Side-chain swaps in a nanobody against a Kp4 domain protein

Target, a killer toxin Kp4 domain-containing protein from Leotiomycetes: MQFPLFAAAVAIFATGAVARNCKEDIYYCGYNLLSVGNYANQIQDAMAAVGRGGQDSSDVVFLCLGGSNGDIKFDEQCSGDCVDAGTDKSDHC

Starting nanobody (VHH): QVQLVESGGGLVQAGGSLRLSCAASESISSFSTMGWFRQAPGPEREFVATIDISSGITYYRNSVKGRFTISRDNAKNTVYLQMNNMKPEDTAVYYCAAAKDSYSTKPEDYDYWGQGTQVTVSS

The predicted pose of the binder on its target:
Amino acid sequence: MQFPLFAAAVAIFATGAVARNCKEDIYYCGYNLLSVGNYANQIQDAMAAVGRGGQDSSDVVFLCLGGSNGDIKFDEQCSGDCVDAGTDKSDHC
Amino acid sequence: QVQLVESGGGLVQAGGSLRLSCAASESISSFSTMGWFRQAPGPEREFVATIDISSGITYYRNSVKGRFTISRDNAKNTVYLQMNNMKPEDTAVYYCAAAKDSYSTKPEDYDYWGQGTQVTVSS
């Protein structure tokens, strides 16, 4: 007796959250980018690009460059807290 | 006293190409970032492209991605902007800028500016 083999592809689509791209020309705090979408790797790359690999990025400001991948660039390390300015507004130090 | 001098601006037909040059009076390796900004009729200089001088990593505003290329020649202390497939909306005064200790795309974070060169794209 042979069990029916189900295609394993079904479970790979069921995440609960829909990742979004950042909005072009908007600045984001690092902690805010993580709430927008799957930015952890892009944040690490942007930090590494300026010699800050492995450093805490929560209070770093990033610029959204846009595009199909919602690319980001390191902008500025805040000396204190990075301020979430709200939906569709640029965050700032 | 750092000086930046742009050249290569002018009139070009839509779909055409121009190459801007920005010659620095000192070694560009002394800067963290150099870039090109532009100002169309309106209040703001907008970021076009930047290059991180030590790493060579480049960044572009989305509207020019794939059409414009920033590059540098450290031996000549010069940064270039190759502008291909130009469109009327690319019409602006283009400025070269340099920052000693910033990786920003915000104009206020740049320490040195050229005089600007006019680029006009006719349809």

The site centers on target strands carrying Tyr27, Leu63, Leu65 and Lys73, with helical Ala49 and Val50 alongside and the acidic Glu24, Asp25, Asp71, Asp75 and Glu76 spread across it. The nanobody meets this surface with CDR2, CDR3 and part of its framework. Numbering runs sequentially along each chain rather than following an antibody scheme.

All structures and binding outcomes here are predicted by computation, and none is measured. Each mutant is built on and compared with the best design so far, called the current lead, which at first is the starting nanobody.

What does Y103F, in CDR3, do? Predicted affinity is essentially unchanged, so Tyr103 stays. Both rings rest against the target's Val50 and keep a backbone hydrogen bond to its Lys73, and phenylalanine also touches its Phe74. The tyrosine hydroxyl appears to contribute little.

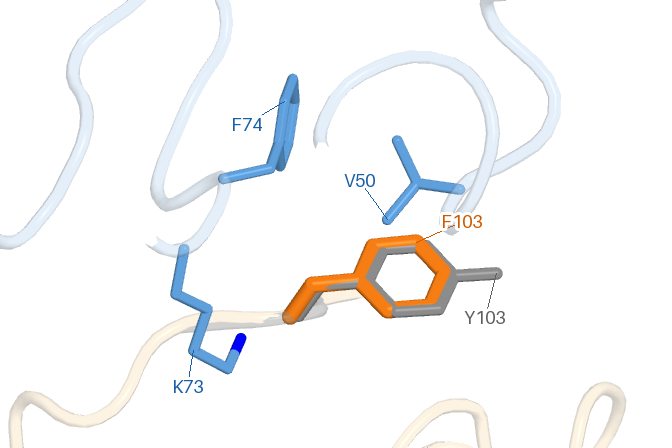
Y103F, with the old side chain in gray, the new one in orange, and target Val50, Lys73 and Phe74 in blue. The close-ups each come from a single predicted structure, whose polar contacts are dashed; only those that persist from model to model count as bonds in the text.

How does the CDR3 swap K106R fare? Predicted affinity rises, and this mutant becomes the current lead. Lysine lies against the target's Tyr27 and forms a salt bridge with its Asp75. Arginine keeps both contacts and also packs against Asp75, so its broad, flat guanidinium group may fit this aromatic and acidic spot more closely.

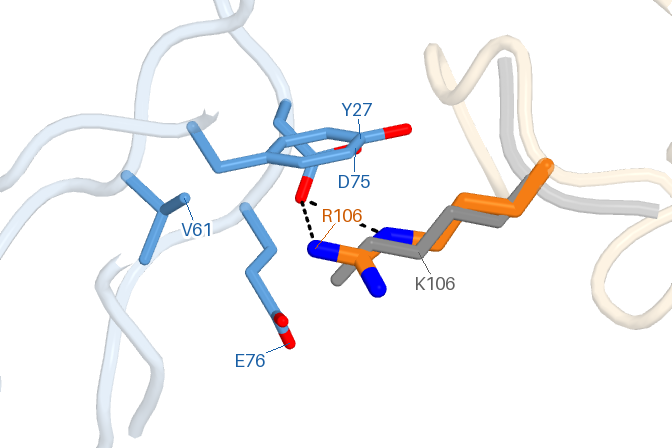
K106R near target Tyr27, Val61, Asp75 and Glu76.

What happens with Y59S in CDR2? Predicted affinity falls sharply, and the swap is dropped. The binder's Tyr59 lies across the target's Leu65 and Lys73. With serine, no reliable binding arrangement emerges, plausibly because such a short side chain cannot cover that surface.

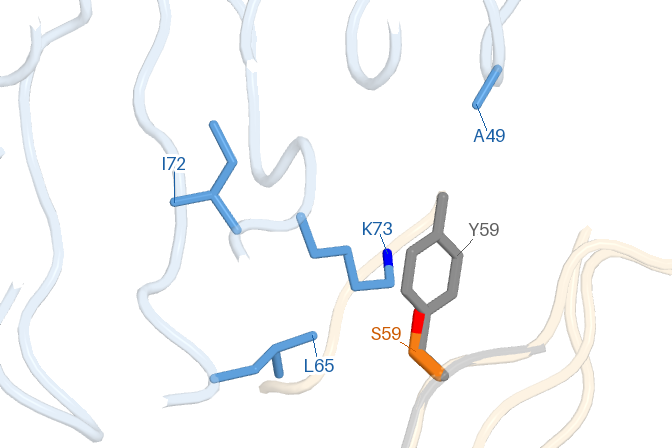
Y59S laid onto the earlier design's pose, near target Ala49, Leu65, Ile72 and Lys73.

And Y59E, which puts an acid there? It is expected to be a much weaker binder and is set aside. Glutamate could in principle pair with the target's Lys73, but the complex cannot be modelled with confidence. A charged group is probably a poor substitute for a ring against the target's hydrophobic Leu65.

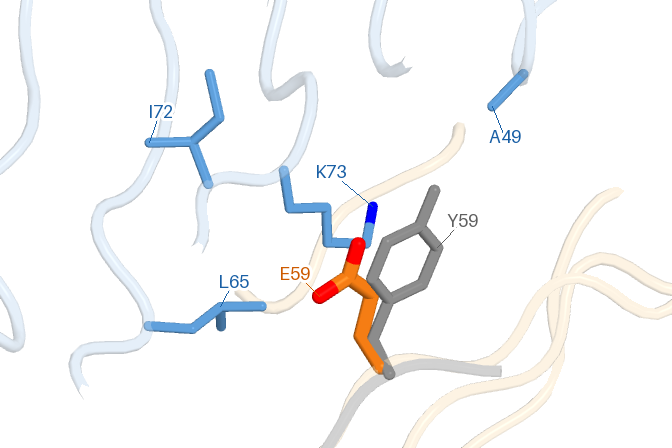
Y59E overlaid on the earlier design's pose, beside target Leu65 and Lys73.

How does R106I compare with the current lead? It underperforms heavily in silico, so Arg106 remains. Isoleucine is branched and uncharged and cannot form the salt bridge to the target's Asp75. That is a likely cause, though the mutant yields no dependable structure in which to check it.

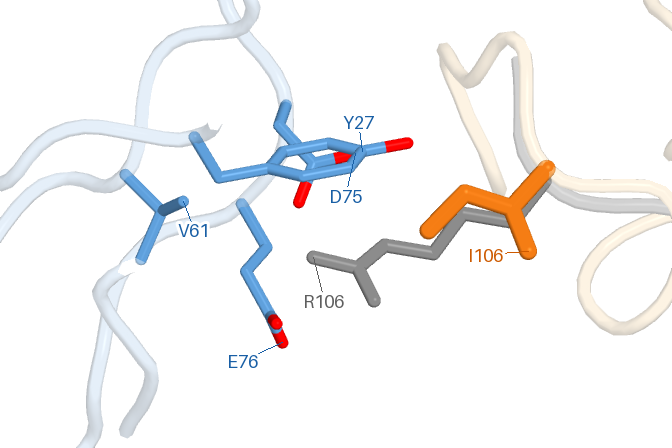
R106I placed on the earlier design's pose, near target Tyr27, Asp75 and Glu76.

What is the effect of Y103D? Predicted affinity is far lower, and the swap is discarded. In the current lead, Tyr103 nestles against the target's Val50 and Phe74, whereas the aspartate mutant finds no convincing placement. This nonpolar patch presumably suits a ring much better than a small carboxylate that favors water.

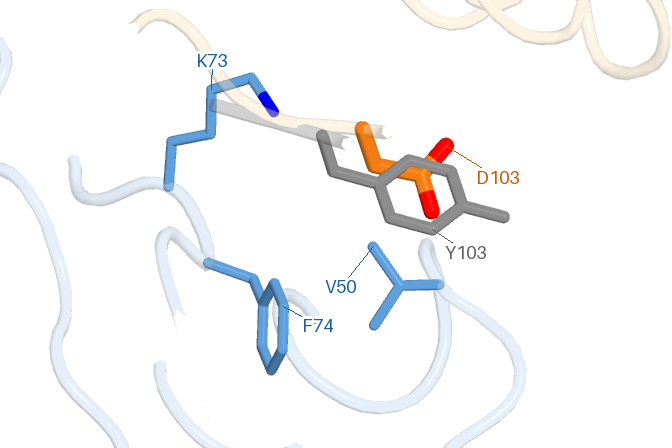
Y103D beside target Val50, Lys73 and Phe74.

What about S54A, in CDR2? Predicted affinity increases, making this the current lead, with Ala54 joining Arg106. Neither serine nor alanine touches the target consistently, so the contacts do not explain the gain. An effect on the shape of the loop is possible but unproven.

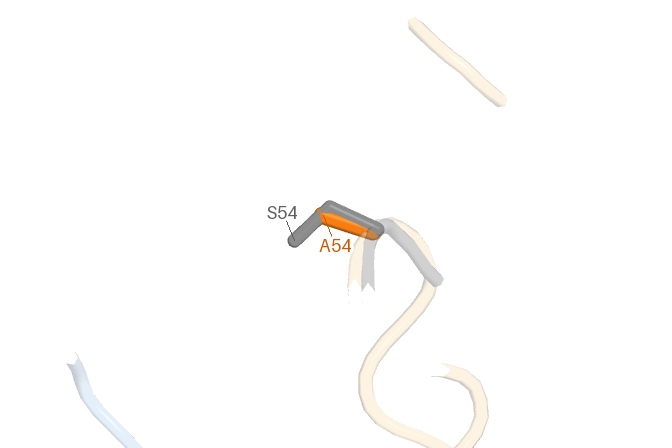
S54A, with no target residue near enough to be drawn.

How does lengthening a CDR2 acid with D52E turn out? Predicted affinity decreases, and Asp52 is kept. Aspartate only grazes the target's Ala49 and Lys73, while glutamate reaches Lys73 to form a salt bridge. The binder's Ser55 also gains a hydrogen bond to the backbone of target Ala49, and its Asp109 no longer sits close to the like-charged target Asp75. These changes all look favorable and leave the decline unexplained: added contacts need not mean a better design.

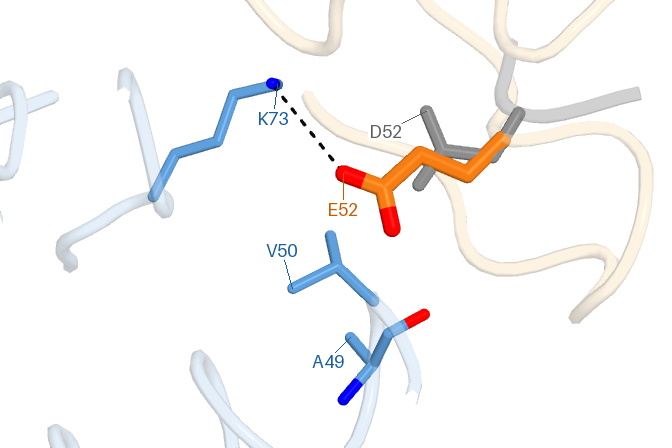
D52E with target Ala49, Val50 and Lys73.

What does R106L do? Predicted affinity falls steeply, and the current lead stands. Arginine's contacts with the target's Tyr27 and Asp75 give way to a complex too uncertain to interpret. Like isoleucine, leucine offers hydrophobic bulk but no charge for the neighboring acid.

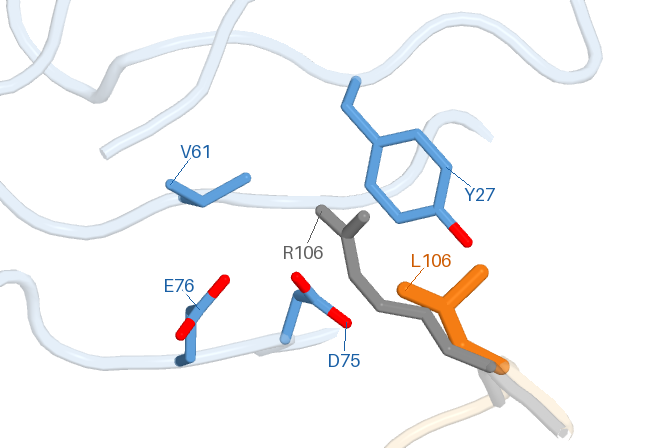
R106L superimposed on the earlier design's pose, near target Tyr27, Asp75 and Glu76.

How does Y59F, which removes only a hydroxyl, fare? The mutant is expected to be a far weaker binder and is not kept. It has no trustworthy binding geometry, even though the ring that covers the target's Leu65 and Lys73 is retained. The hydroxyl seems to matter, but Tyr59 shows no hydrogen bond to the target that would explain why.

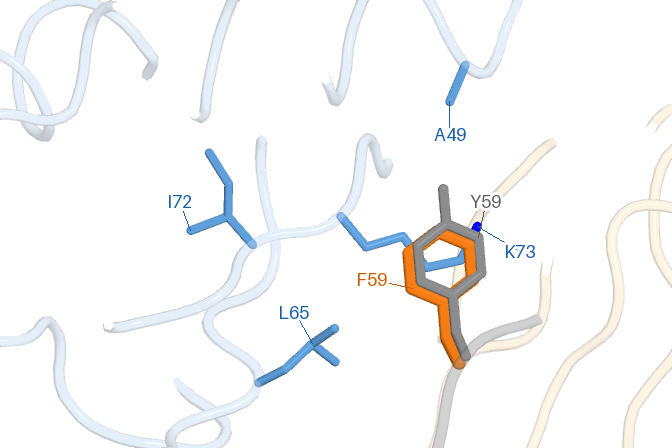
Y59F near target Ala49, Leu65, Ile72 and Lys73.

What follows from reversing a CDR3 charge with D109K? The mutant outperforms the current lead in silico and replaces it, retaining Arg106 and Ala54. Aspartate sits near the target's Asp75, where like charges repel. Lysine instead forms a salt bridge with the target's Glu76, and the binder's Thr105 gains a backbone hydrogen bond to Asp75. Trading repulsion for attraction probably accounts for the improvement.

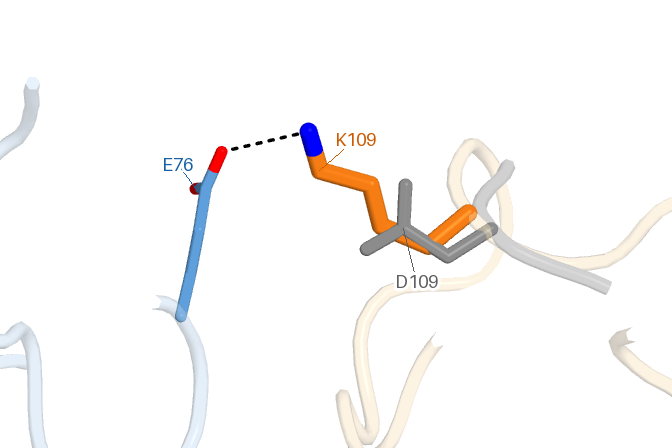
D109K beside target Glu76.

With Lys109 in place, what does R106S do? Predicted affinity is much lower, so arginine stays. In the current lead, Arg106 bridges to both Asp75 and Glu76 of the target while lying against its Tyr27. Serine loses both salt bridges and only brushes Tyr27, suggesting that Lys109 cannot stand in for the arginine.

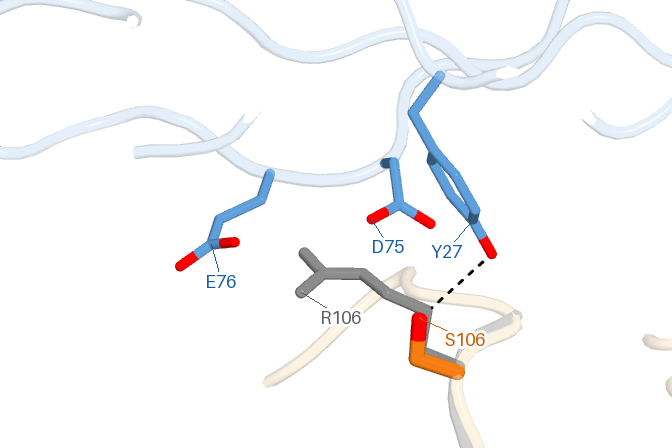
R106S with target Tyr27, Asp75 and Glu76.

How does Y59E behave on this background? Predicted affinity again decreases greatly, and the swap is rejected. As before, no credible complex emerges once the ring over the target's Leu65 and Lys73 is gone. The added salt bridges in CDR3 apparently do not compensate.

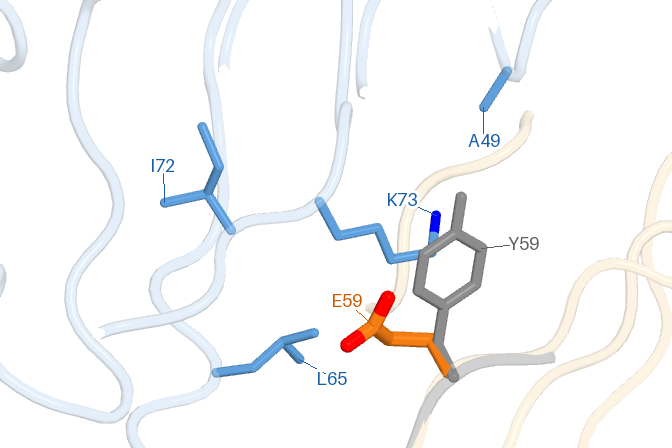
Y59E set onto the earlier design's pose, near target Ala49, Leu65, Ile72 and Lys73.

What happens when R106F introduces a ring? The mutant underperforms by a wide margin in silico and is left behind. Phenylalanine still packs against the target's Tyr27, and the binder's Thr105 picks up a hydrogen bond to target Asp75. Both of arginine's salt bridges disappear, however, and they appear to be worth much more.

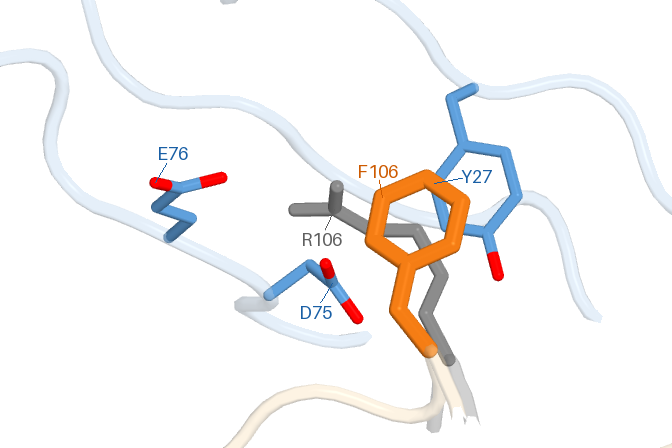
R106F next to target Tyr27, Asp75 and Glu76.

What does the larger ring of Y59W bring? Predicted affinity is lower, so Tyr59 is retained. Tryptophan keeps the contacts with the target's Leu65 and Lys73 and extends to its Ala49, but the binder's Asn62 loses its hydrogen bond to target Glu24. The extra bulk may shift the neighboring framework, although the cost is smaller than for serine, glutamate or phenylalanine.

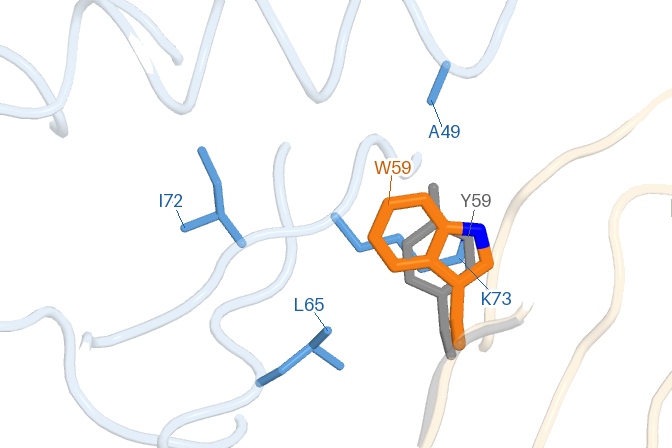
Y59W among target Ala49, Leu65, Ile72 and Lys73.

And a positive charge at that position, Y59K? Predicted affinity falls a long way, and the current lead is unchanged. The mutant cannot be placed reliably on the target. Lysine lacks a flat face for the target's Leu65 and would bring a like charge toward its Lys73, either of which could contribute.

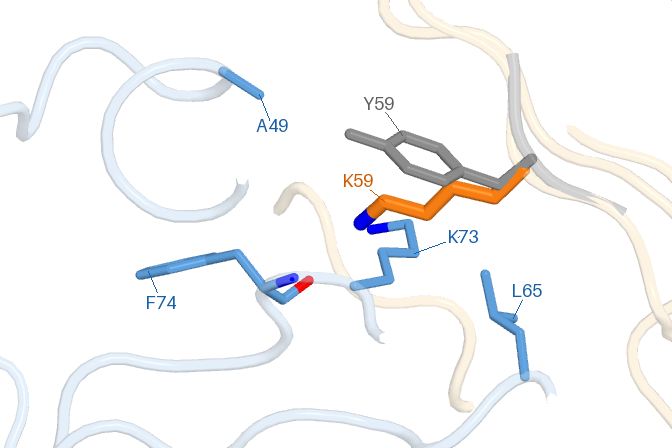
Y59K laid onto the earlier design's pose, near target Ala49, Leu65, Lys73 and Phe74.

How does R106L fare alongside Lys109? It is expected to be a much weaker binder and is again dropped. This time the modelled leucine rests against the target's Tyr27, but the salt bridges to its Asp75 and Glu76 are absent. As with phenylalanine, packing without charge seems insufficient.

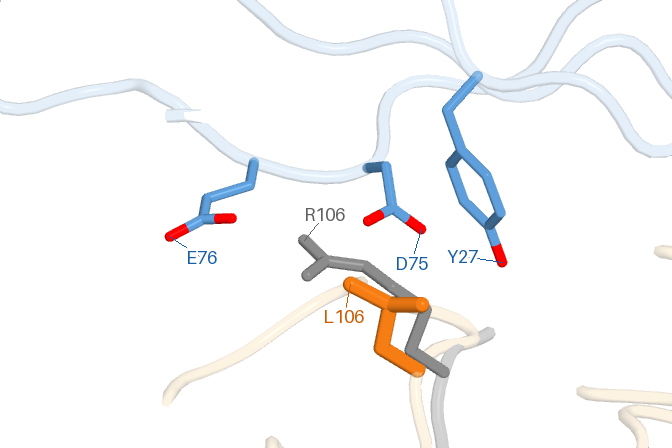
R106L with target Tyr27, Asp75 and Glu76.

What does Y59F do in the current lead? Predicted affinity decreases sharply, and tyrosine stays. The modelled phenylalanine touches the target's Lys73 but no longer its Leu65. The hydroxyl may help seat the ring across both, and tryptophan, which keeps both contacts, also carries a polar group on its ring.

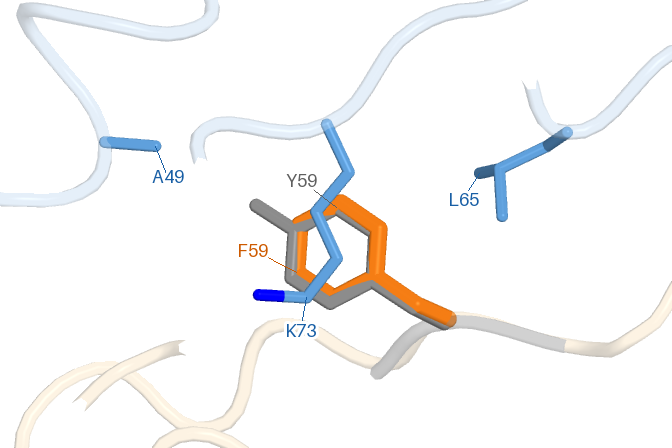
Y59F beside target Ala49, Leu65 and Lys73.

How does Y103W compare? Predicted affinity is lower, and the swap is not carried forward. Like tyrosine, tryptophan packs against the target's Val50 and Phe74 and keeps the backbone hydrogen bond to its Lys73. The contacts give no reason for the loss, though the patch may simply fit a single ring better.

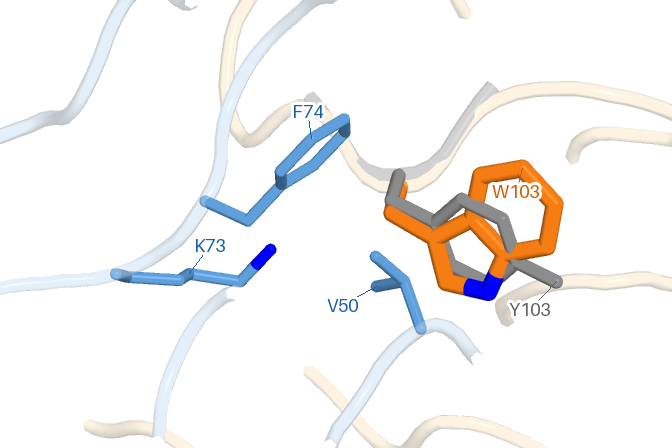
Y103W near target Val50, Lys73 and Phe74.

The best design overall is K106R+S54A+D109K. Its predicted affinity is far higher than that of the starting nanobody, and its interface is modelled with moderate confidence.

Its sequence: QVQLVESGGGLVQAGGSLRLSCAASESISSFSTMGWFRQAPGPEREFVATIDIASGITYYRNSVKGRFTISRDNAKNTVYLQMNNMKPEDTAVYYCAAAKDSYSTRPEKYDYWGQGTQVTVSS

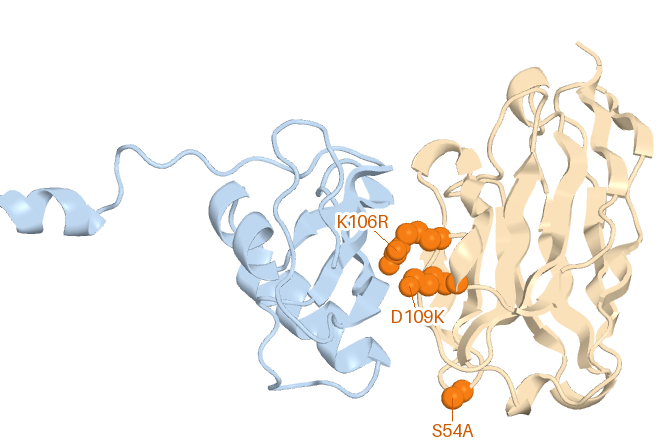
The whole final complex, with the target in pale blue, the binder in pale orange and the side chains that differ from the start as orange spheres.

Against this target, the predictions favor positive charge in CDR3 facing the target's Asp75 and Glu76. Arginine is preferred at binder position 106, where it also packs against target Tyr27, and lysine beats aspartate at 109. They also favor two aromatic anchors: tyrosine specifically at binder position 59, across target Leu65 and Lys73, and tyrosine or, judging from the starting background, phenylalanine at 103, against target Val50 and Phe74. Alanine is favored over serine at binder position 54, with no direct contact to explain it.

Other modelled contacts are never tested by a swap. The binder's Phe47 and Ile57 pack against target Leu65 and Ala49, its Arg61 and Lys65 pair with target Asp25 and Asp71, and its Asn62 bonds to target Glu24 and Gly67. Its Ser104 and Thr105 bond to target Asp75, with Thr105 also contacting target Tyr27, Leu63 and Lys73.

On the binder, the predictions argue most strongly against uncharged residues at 106, small or charged residues or phenylalanine at 59, and aspartate at 103. They also disfavor tryptophan at either anchor and glutamate at 52, despite the salt bridge it adds.